Design review of a minibinder against a bacterial polymerase beta nucleotidyltransferase domain-containing protein

Target sequence: MTPQHYPEDQLKADILSIAKKHFDLLTTKIFIFGSRATDKGDDRSDIDLGIESNPPISLDSLQKFKEELDNLNTLYTIDVVNFNQVSSEFNKVASQKKIYLN

Starting binder sequence: SLVEELERILKEILEKVKKGEKVDMSKYIKQLKKVLKGLKEENKGAPIARREMLRSLRREMLIFSDDFEELSPEEQIIKLEEMLKMVKDLAQ

Predicted structure:
């Protein structure tokens, strides 16, 4: 066995495992967007992670989620964006491709 | 300084590779992550060229750490020496 980089399936599983601790995944959607979601991204790109929730998630839950993601043993940066709070122009561009984790 | 700490970490890895010692990359990822996060924060107001140097260095470390087990010892040394040169450029 020779796998050395963080496999995308494992990354998705780890993100979901952490998310289950902080959010109700029935009402909260978590997705990858940006370069990793498009045909032009690769698996060495940083991760843009979006969250949409109704009802909205709390600031405290979001901060704890970000902290636990930061503890993952990887140099990849996971940038978390709360899509309930983005501008309509940002949403329009970012929503061109979303890969939902749940 | 955080640049000096980054250099120390890379030199430690380099020495282990040269001696054929086992490298616990998981340990070094934790150390590098902490230092790189601090460097990014220290350099928020820095000139664009300096911020781009830091971004490039972080990406090279990411690729190296991710590919480490696939690289031959000779390739590991070459990459470590390249990154150490980038660290010295950042120190100016």
């Amino acid at each position: 066995m020779t796998p050395q980089h963080y496999p995308e399936d494992q990354l998705k599983a780890d993100i979901l495992s952490i998310a289950k601790k902080h959010f109700d995944l029935l009402t909260t959607k978590i997705f990858i967007f940006g370069s990793r979601a498009t045909d032009k991204g690769d698996d060495r790109s940083d991760i843009d992670l979006g969250i949409e929730s109704n009802p909205p998630i709390s600031l405290d839950s979001l901060q704890k989620f970000k902290e636990e993601l930061d503890n993952l043993n990887t140099l990849y940066t996971i940038d978390v964006v709360n899509f309930n709070q983005v501008s309509s122009e940002f949403n329009k561009v970012a929503s061109q491709k979303k890969i939902y984790l749940n | 300084s955080l640049v000096e700490e980054l250099e120390r970490i890379l030199k430690e890895i380099l020495e282990k590779v040269k001696k054929g010692e086992k490298v616990d990359m998981s340990k070094y990822i934790k150390q590098l992550k902490k230092v790189l996060k601090g460097l990014k924060e220290e350099n928020k107001g820095a000139p664009i060229a300096r911020r781009e140097m830091l971004r490039s260095l972080r990406r090279e470390m990411l690729i190296f750490s991710d590919d480490f087990e696939e690289l031959s010892p000779e390739e590991q040394i070459i990459k470590l020496e390249e990154m150490l040169k980038m660290v010295k450029d950042l120190a100016q």

The structures and binding effects described here, however plausible, are computed predictions and not measurements.

1. The first mutant carries R58H and E69M, both in binder helix 3. R58 forms a salt bridge with target D46 and hydrogen-bonds to the backbone of target L75, while E69 has no stable contact. Predicted binding is improved, and both mutations are carried forward. H58 gives up the salt bridge but keeps the backbone bond, and M69 rests against target Q4, although binder D66 stops packing against target Y76. The methionine's added contact may help, but the two effects cannot be separated.

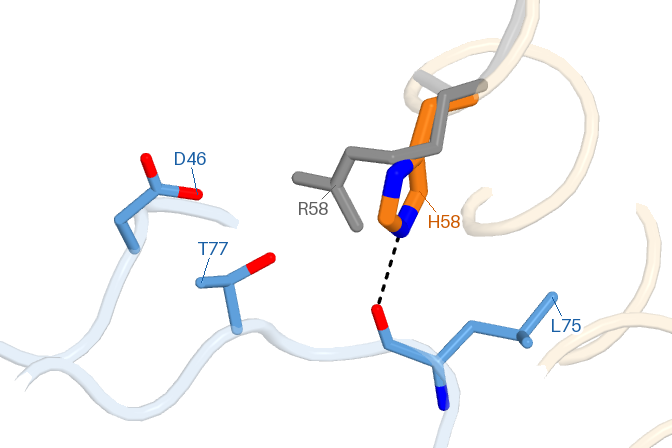
R58H beside target D46, L75 and T77, with the old side chain in gray, the new one in orange and target residues in blue. Dashes in these pictures mark polar contacts in a single prediction; only those that persist from model to model count as bonds in the text.

2. L62V and D66N also lie in helix 3. L62 sits against target L75 and Y76; D66 touches target H5 and hydrogen-bonds to Y76 and the Y6 backbone. Predicted binding is essentially unchanged from the best design so far, and neither mutation is kept. V62 and binder H58 gain contact with target S45, while N66 loses the Y6 bond and binder D67 loses its salt bridge to target R44. Gains and losses may roughly cancel.

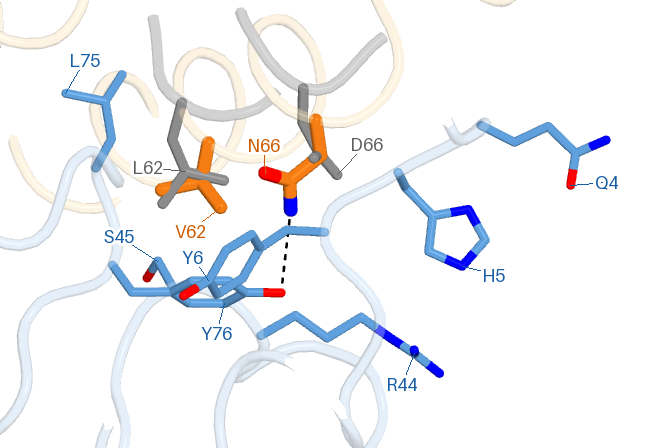
D66N and L62V with target Q4, H5, Y6, R44, S45, L75 and Y76.

3. K33N in helix 2 is paired with L62F. K33 hydrogen-bonds to the target backbone at D70, L72 and T74 and, like L62, touches target L75. The mutant is predicted to bind far worse and is dropped. No reliable bound structure emerges. Asparagine is probably too short to reach the backbone carbonyls that suit a lysine amine, though the phenylalanine may contribute.

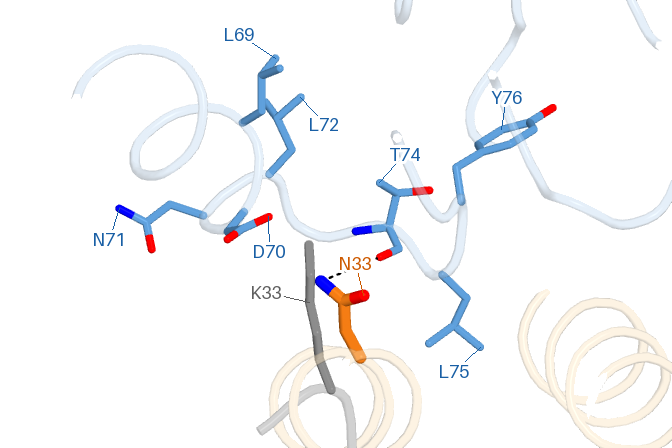
K33N with target D70, L72, T74 and L75.

4. L62R and I63K put positive charges side by side in helix 3, where L62 contacts target L75 and Y76 and I63 lies against target R44. Predicted affinity falls sharply, so the pair is set aside. The binder cannot be placed with confidence. Replacing both hydrophobic residues with cations near target R44 may cause repulsion, but this says little about either mutation alone.

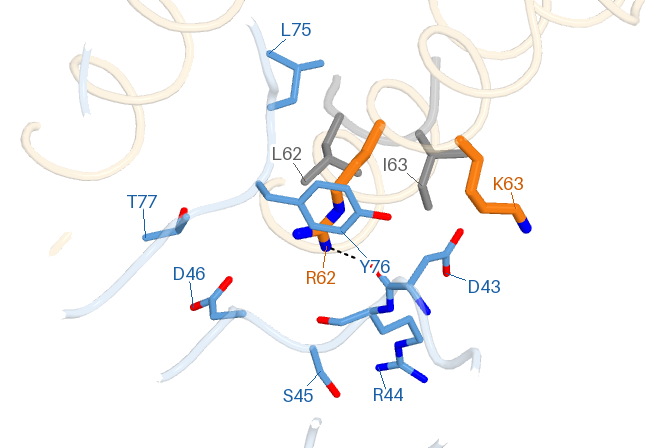
L62R and I63K near target D43, R44, L75 and Y76.

5. K33F and K37Y replace two helix 2 lysines with aromatic residues. K33 bonds to the target backbone around D70, and K37 forms a salt bridge with that aspartate. The pair is expected to hurt binding greatly and is not kept. The complex is too uncertain to read contacts from, but neither ring offers a positive charge, and phenylalanine cannot replace the lysine's hydrogen bonds, which plausibly explains the loss.

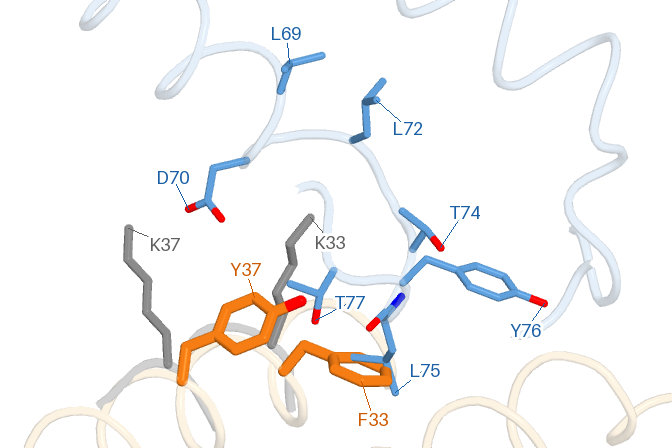
K33F and K37Y, overlaid on the earlier design's pose, with target D70, L72, T74 and L75.

6. H58D and I63L alter the helix 3 residues that meet the target's L75 backbone and R44, respectively. Predicted binding is greatly reduced, and both are discarded. There is no trustworthy binding geometry to inspect. Unlike arginine or histidine, a charged aspartate side chain cannot donate a hydrogen bond to a backbone carbonyl, making it the likelier cause, although leucine's different shape could matter.

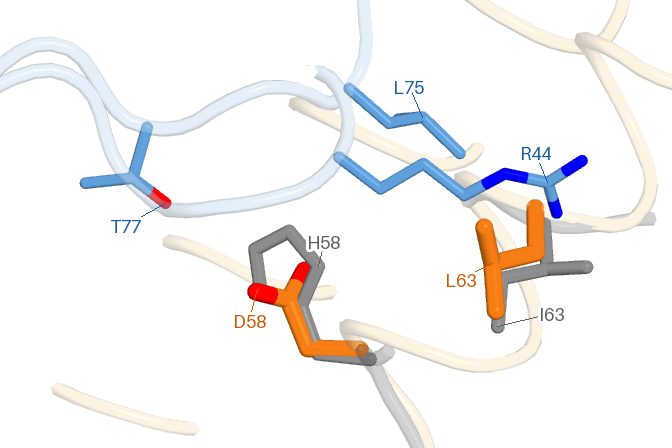
I63L and H58D, overlaid on the earlier design's pose, with target R44, L75 and T77.

7. D24S changes a binder loop residue with no lasting target contact, and M61F changes a helix 3 residue that only grazes target L75. This mutant is predicted to bind worse and is not retained. S24 and F61 engage the target no more than their predecessors, while binder L32 loses contact with target L75. The ring might disturb nearby packing, but the contacts give no firm explanation.

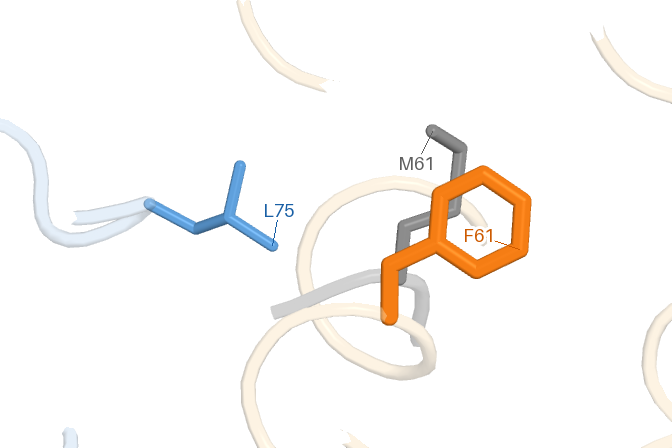
M61F beside target L75.

8. K37E reverses the helix 2 charge that pairs with target D70, and M69V shortens the helix 3 side chain touching target Q4. Predicted affinity falls, leaving the best design so far in place. E37 now puts a negative charge near target D70, and V69 makes no stable contact. Elsewhere, binder K30 and D66 gain contacts with target N73 and Y76, while binder L32 leaves target L75. Repulsion and lost packing probably outweigh the gains.

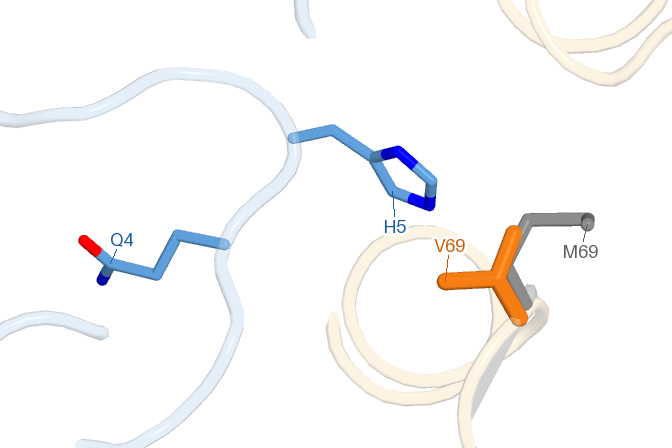
M69V with target Q4 and H5.

9. M25F and I29T both sit in helix 2. M25 only brushes target Q4, whereas I29 nestles against target N73, T74 and L75. Together they are predicted to weaken binding severely, and neither is kept. How this mutant would sit on the target is unresolved. A smaller, polar threonine may cover that target loop poorly, though an effect of F25 cannot be excluded.

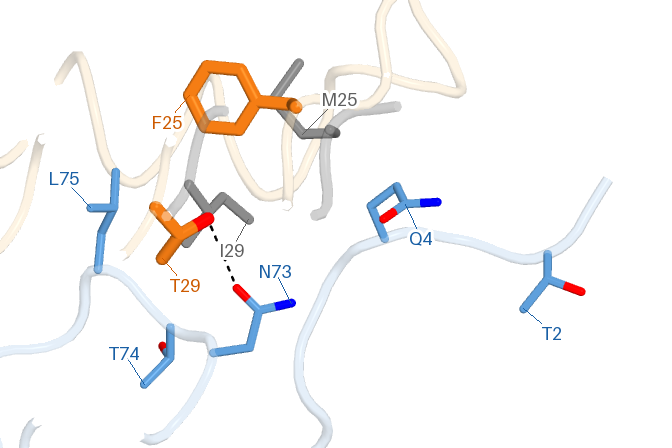
I29T and M25F with target T2, Q4, N73, T74 and L75.

10. H58M and M69S change the helix 3 residues that bond to the target's L75 backbone and touch its Q4. The mutant is predicted to bind much worse and is dropped. It yields no dependable complex. Methionine, like aspartate, lacks a side-chain donor, which supports the idea that position 58 needs one; the short S69 may also give up packing.

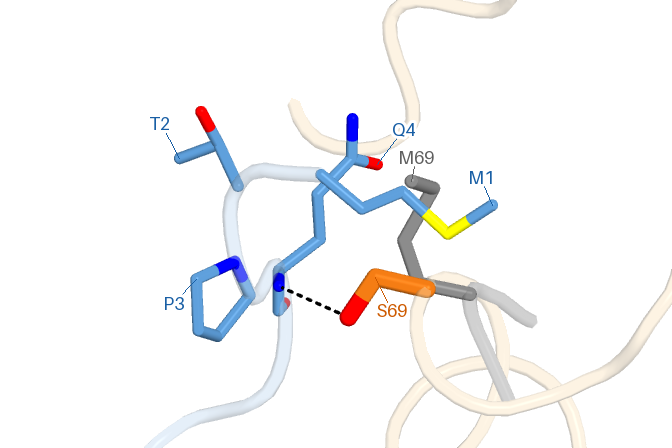
M69S with target M1, T2, P3 and Q4.

11. I63K and D66N, each seen earlier with another partner, now come together in helix 3. I63 contacts target R44, and D66 engages target H5, Y6 and Y76. Predicted affinity rises, and this becomes the best design so far. Yet K63 only skims target D43, N66 lightly touches target Q4, H5, Y6 and Y76, and binder D67 loses its salt bridge to target R44. Binder L36 does gain contact with target L75. A less negative surface may suit target D43, but the contacts do not really explain the gain.

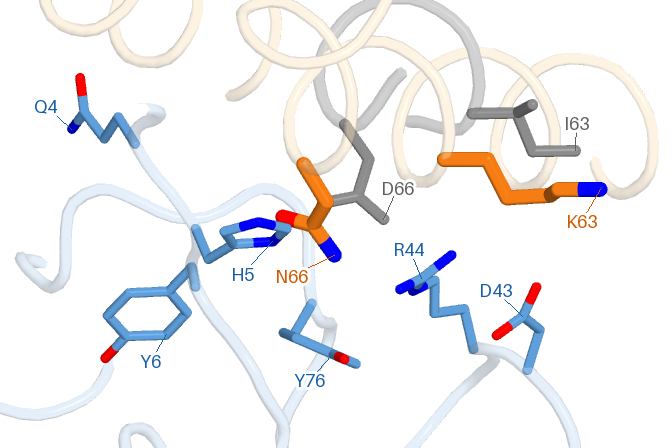
D66N and I63K with target Q4, H5, Y6, D43, R44 and Y76.

12. L62W enlarges the helix 3 residue lying against target L75 and Y76, while E70R, farther along that helix, replaces a glutamate that hardly reaches target H5. Predicted binding is greatly improved, and both are carried forward. W62 spans target R44, S45, L75 and Y76. R70 lies along target T2 and Q4 and hydrogen-bonds to the T2 backbone. Binder I29 and N66 also gain packing and a backbone-to-backbone bond, respectively, with target H5, and binder K33 gains contact with target L75. The broad indole likely bridges two target loops while arginine secures the N-terminus, though their shares are unknown.

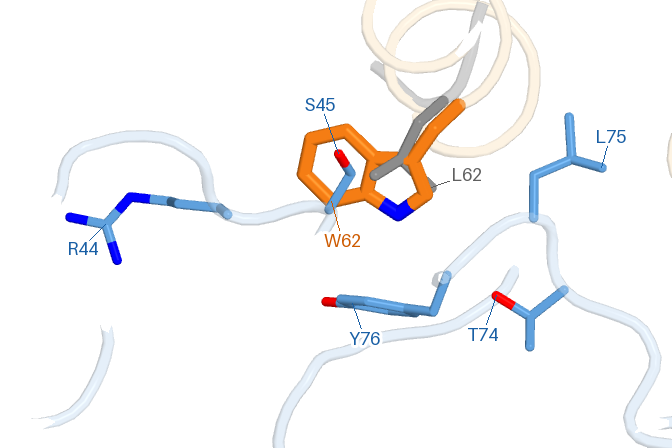
L62W with target R44, S45, T74, L75 and Y76.

13. W62R replaces that bridging tryptophan, and M69E restores glutamate where methionine now only grazes target T2 and P3. These helix 3 mutations are expected to hurt and are not adopted. R62 still contacts target L75 and Y76 but loses R44 and S45, while E69 remains peripheral. Losing the bridge is the likelier cause, perhaps because arginine is a poor neighbor for the target's positive R44.

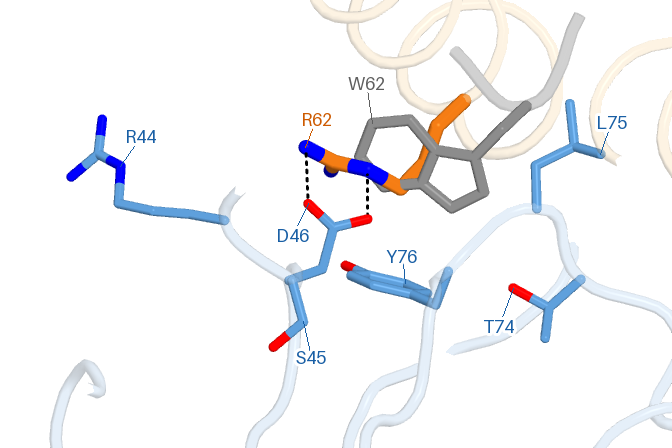
W62R with target R44, S45, D46, L75 and Y76.

14. M25E in helix 2 accompanies D67N in helix 3. M25 now brushes target H5, and D67 hydrogen-bonds to target Q4. Predicted affinity falls steeply, so neither stays. E25 remains marginal, and N67 keeps only a faint contact with Q4. Binder K33 also loses its bond to the target T74 backbone, and binder N66 its packing against target Y6. Asparagine may be a weaker acceptor for Q4, and the scattered losses suggest a shift in fit.

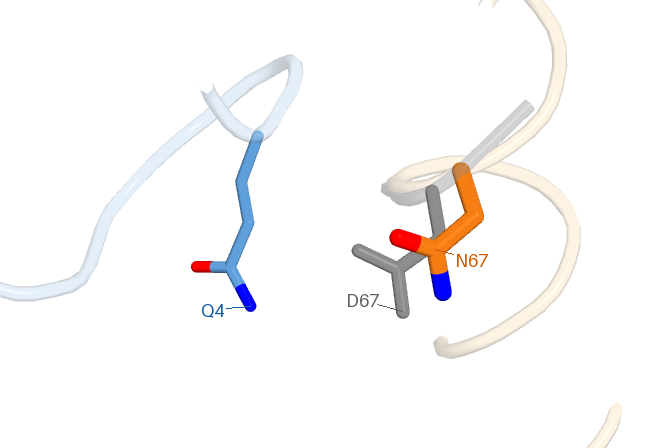
D67N beside target Q4.

15. S26Q and L32I alter helix 2, where S26 hydrogen-bonds to target N73 through both backbone and side chain, and L32 touches target L75. The mutant is predicted to bind far worse and is discarded. I32 still touches L75, but Q26 keeps only the backbone bond. Although binder K30 gains a bond to N73, binder K33, D67 and R70 lose theirs to target T74, Q4 and T2, respectively. The longer glutamine or the beta-branched isoleucine may push the binder out of alignment.

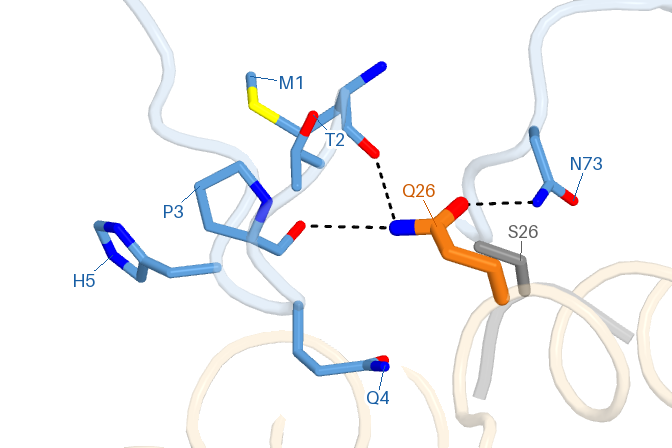
S26Q with target N73 and M1 through H5.

16. L32V and L36F change two helix 2 leucines, the first resting on target L75 and the second just reaching it. Predicted binding is strongly reduced, and both leucines are retained. V32 keeps its contact, but F36 finds no steady partner, and binder K33 loses both its bond to target T74 and its packing against L75. The leucines may help position that lysine.

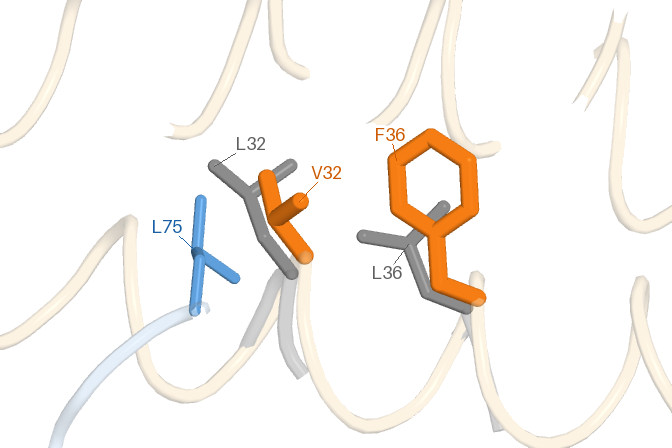
L32V and L36F around target L75.

17. M25S shortens the helix 2 residue bordering target H5, and W62F shrinks the helix 3 ring covering target R44, S45, L75 and Y76. The pair is predicted to weaken binding greatly and is dropped. F62 loses R44 but keeps the rest, and S25 grazes target Q4. Binder I29, L32 and K33 lose contacts with target H5, L75 and T74, respectively. Phenylalanine may be too small to complete the bridge, and M25 may support helix 2 indirectly.

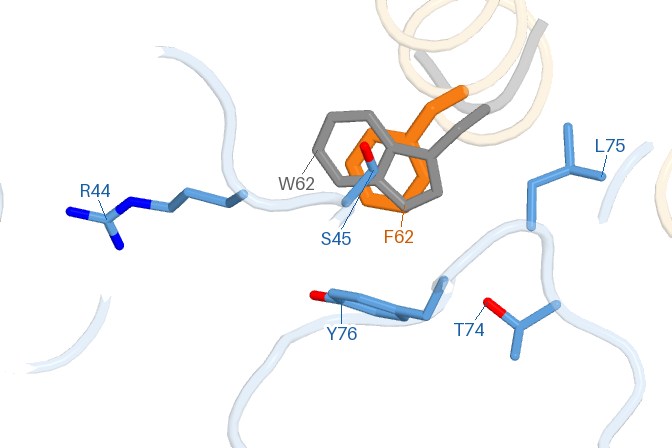
W62F with target R44, S45, T74, L75 and Y76.

18. N66D and R70E restore two starting acids in helix 3. N66 bonds to the target backbone at H5 and Y6, and R70 engages target T2 and Q4. Predicted affinity falls a long way, and neither is kept. D66 still hydrogen-bonds to H5 and Y6, though without the backbone-to-backbone link. E70 has no stable contact, and binder I29 leaves target H5. Since aspartate at 66 is tolerated in earlier designs, losing the arginine's hold may matter more.

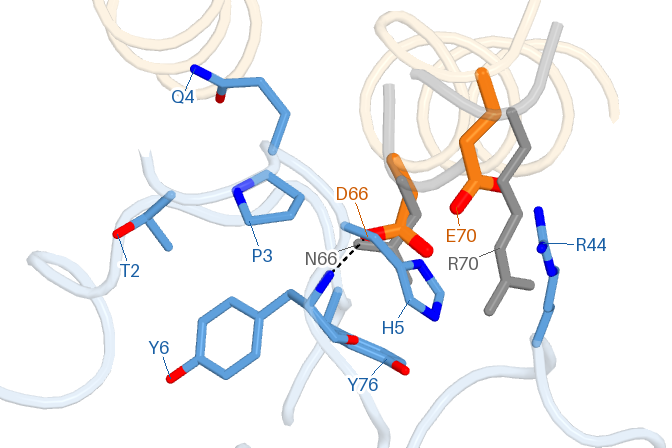
N66D and R70E with target T2, Q4, H5, Y6, R44 and Y76.

The best design overall is mutant 12, which carries R58H, L62W, I63K, D66N, E69M and E70R. It is predicted to bind far better than the starting design, and its interface is modelled with confidence.

Final binder sequence: SLVEELERILKEILEKVKKGEKVDMSKYIKQLKKVLKGLKEENKGAPIARREMLRSLHREMWKFSNDFMRLSPEEQIIKLEEMLKMVKDLAQ

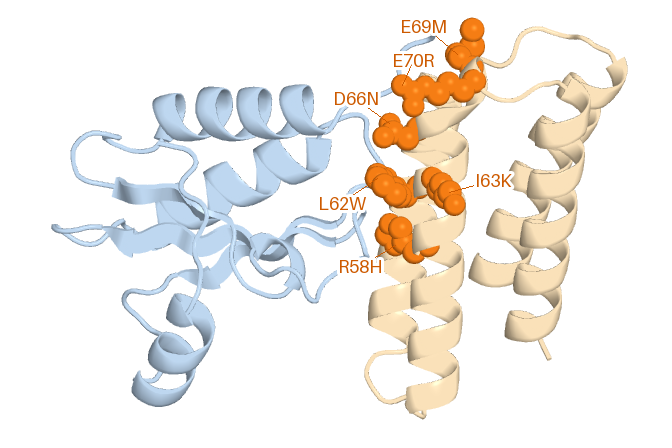
The whole final complex, with the target in pale blue, the binder in pale orange and side chains that differ from the start as orange spheres.

The predictions favor a binder that surrounds target L75 while also reaching the target's D43 to S45 loop and N-terminus. On binder helix 2, that means a small hydrogen-bonding S26 for target N73, aliphatic I29 and L32 against target L75, K33 for the target backbone at D70, L72 and T74, and a positive K37 beside target D70. On helix 3, they favor a donor such as histidine at 58 for the target L75 backbone, R59 opposite target D43, and tryptophan at 62 to span target R44, S45, L75 and Y76. Polar N66 and D67 and a long, positive R70 hold the target between T2 and Y6.

Because every mutant changes two residues, these individual preferences remain inferences. With that limit, the predictions argue against acids at binder positions 37, 58 and 70, replacing K33, shrinking or charging W62, and reshaping S26, I29, L32 or L36. Binder M25 also merits caution: it makes little direct contact, yet every mutant that replaces it is predicted to bind far worse.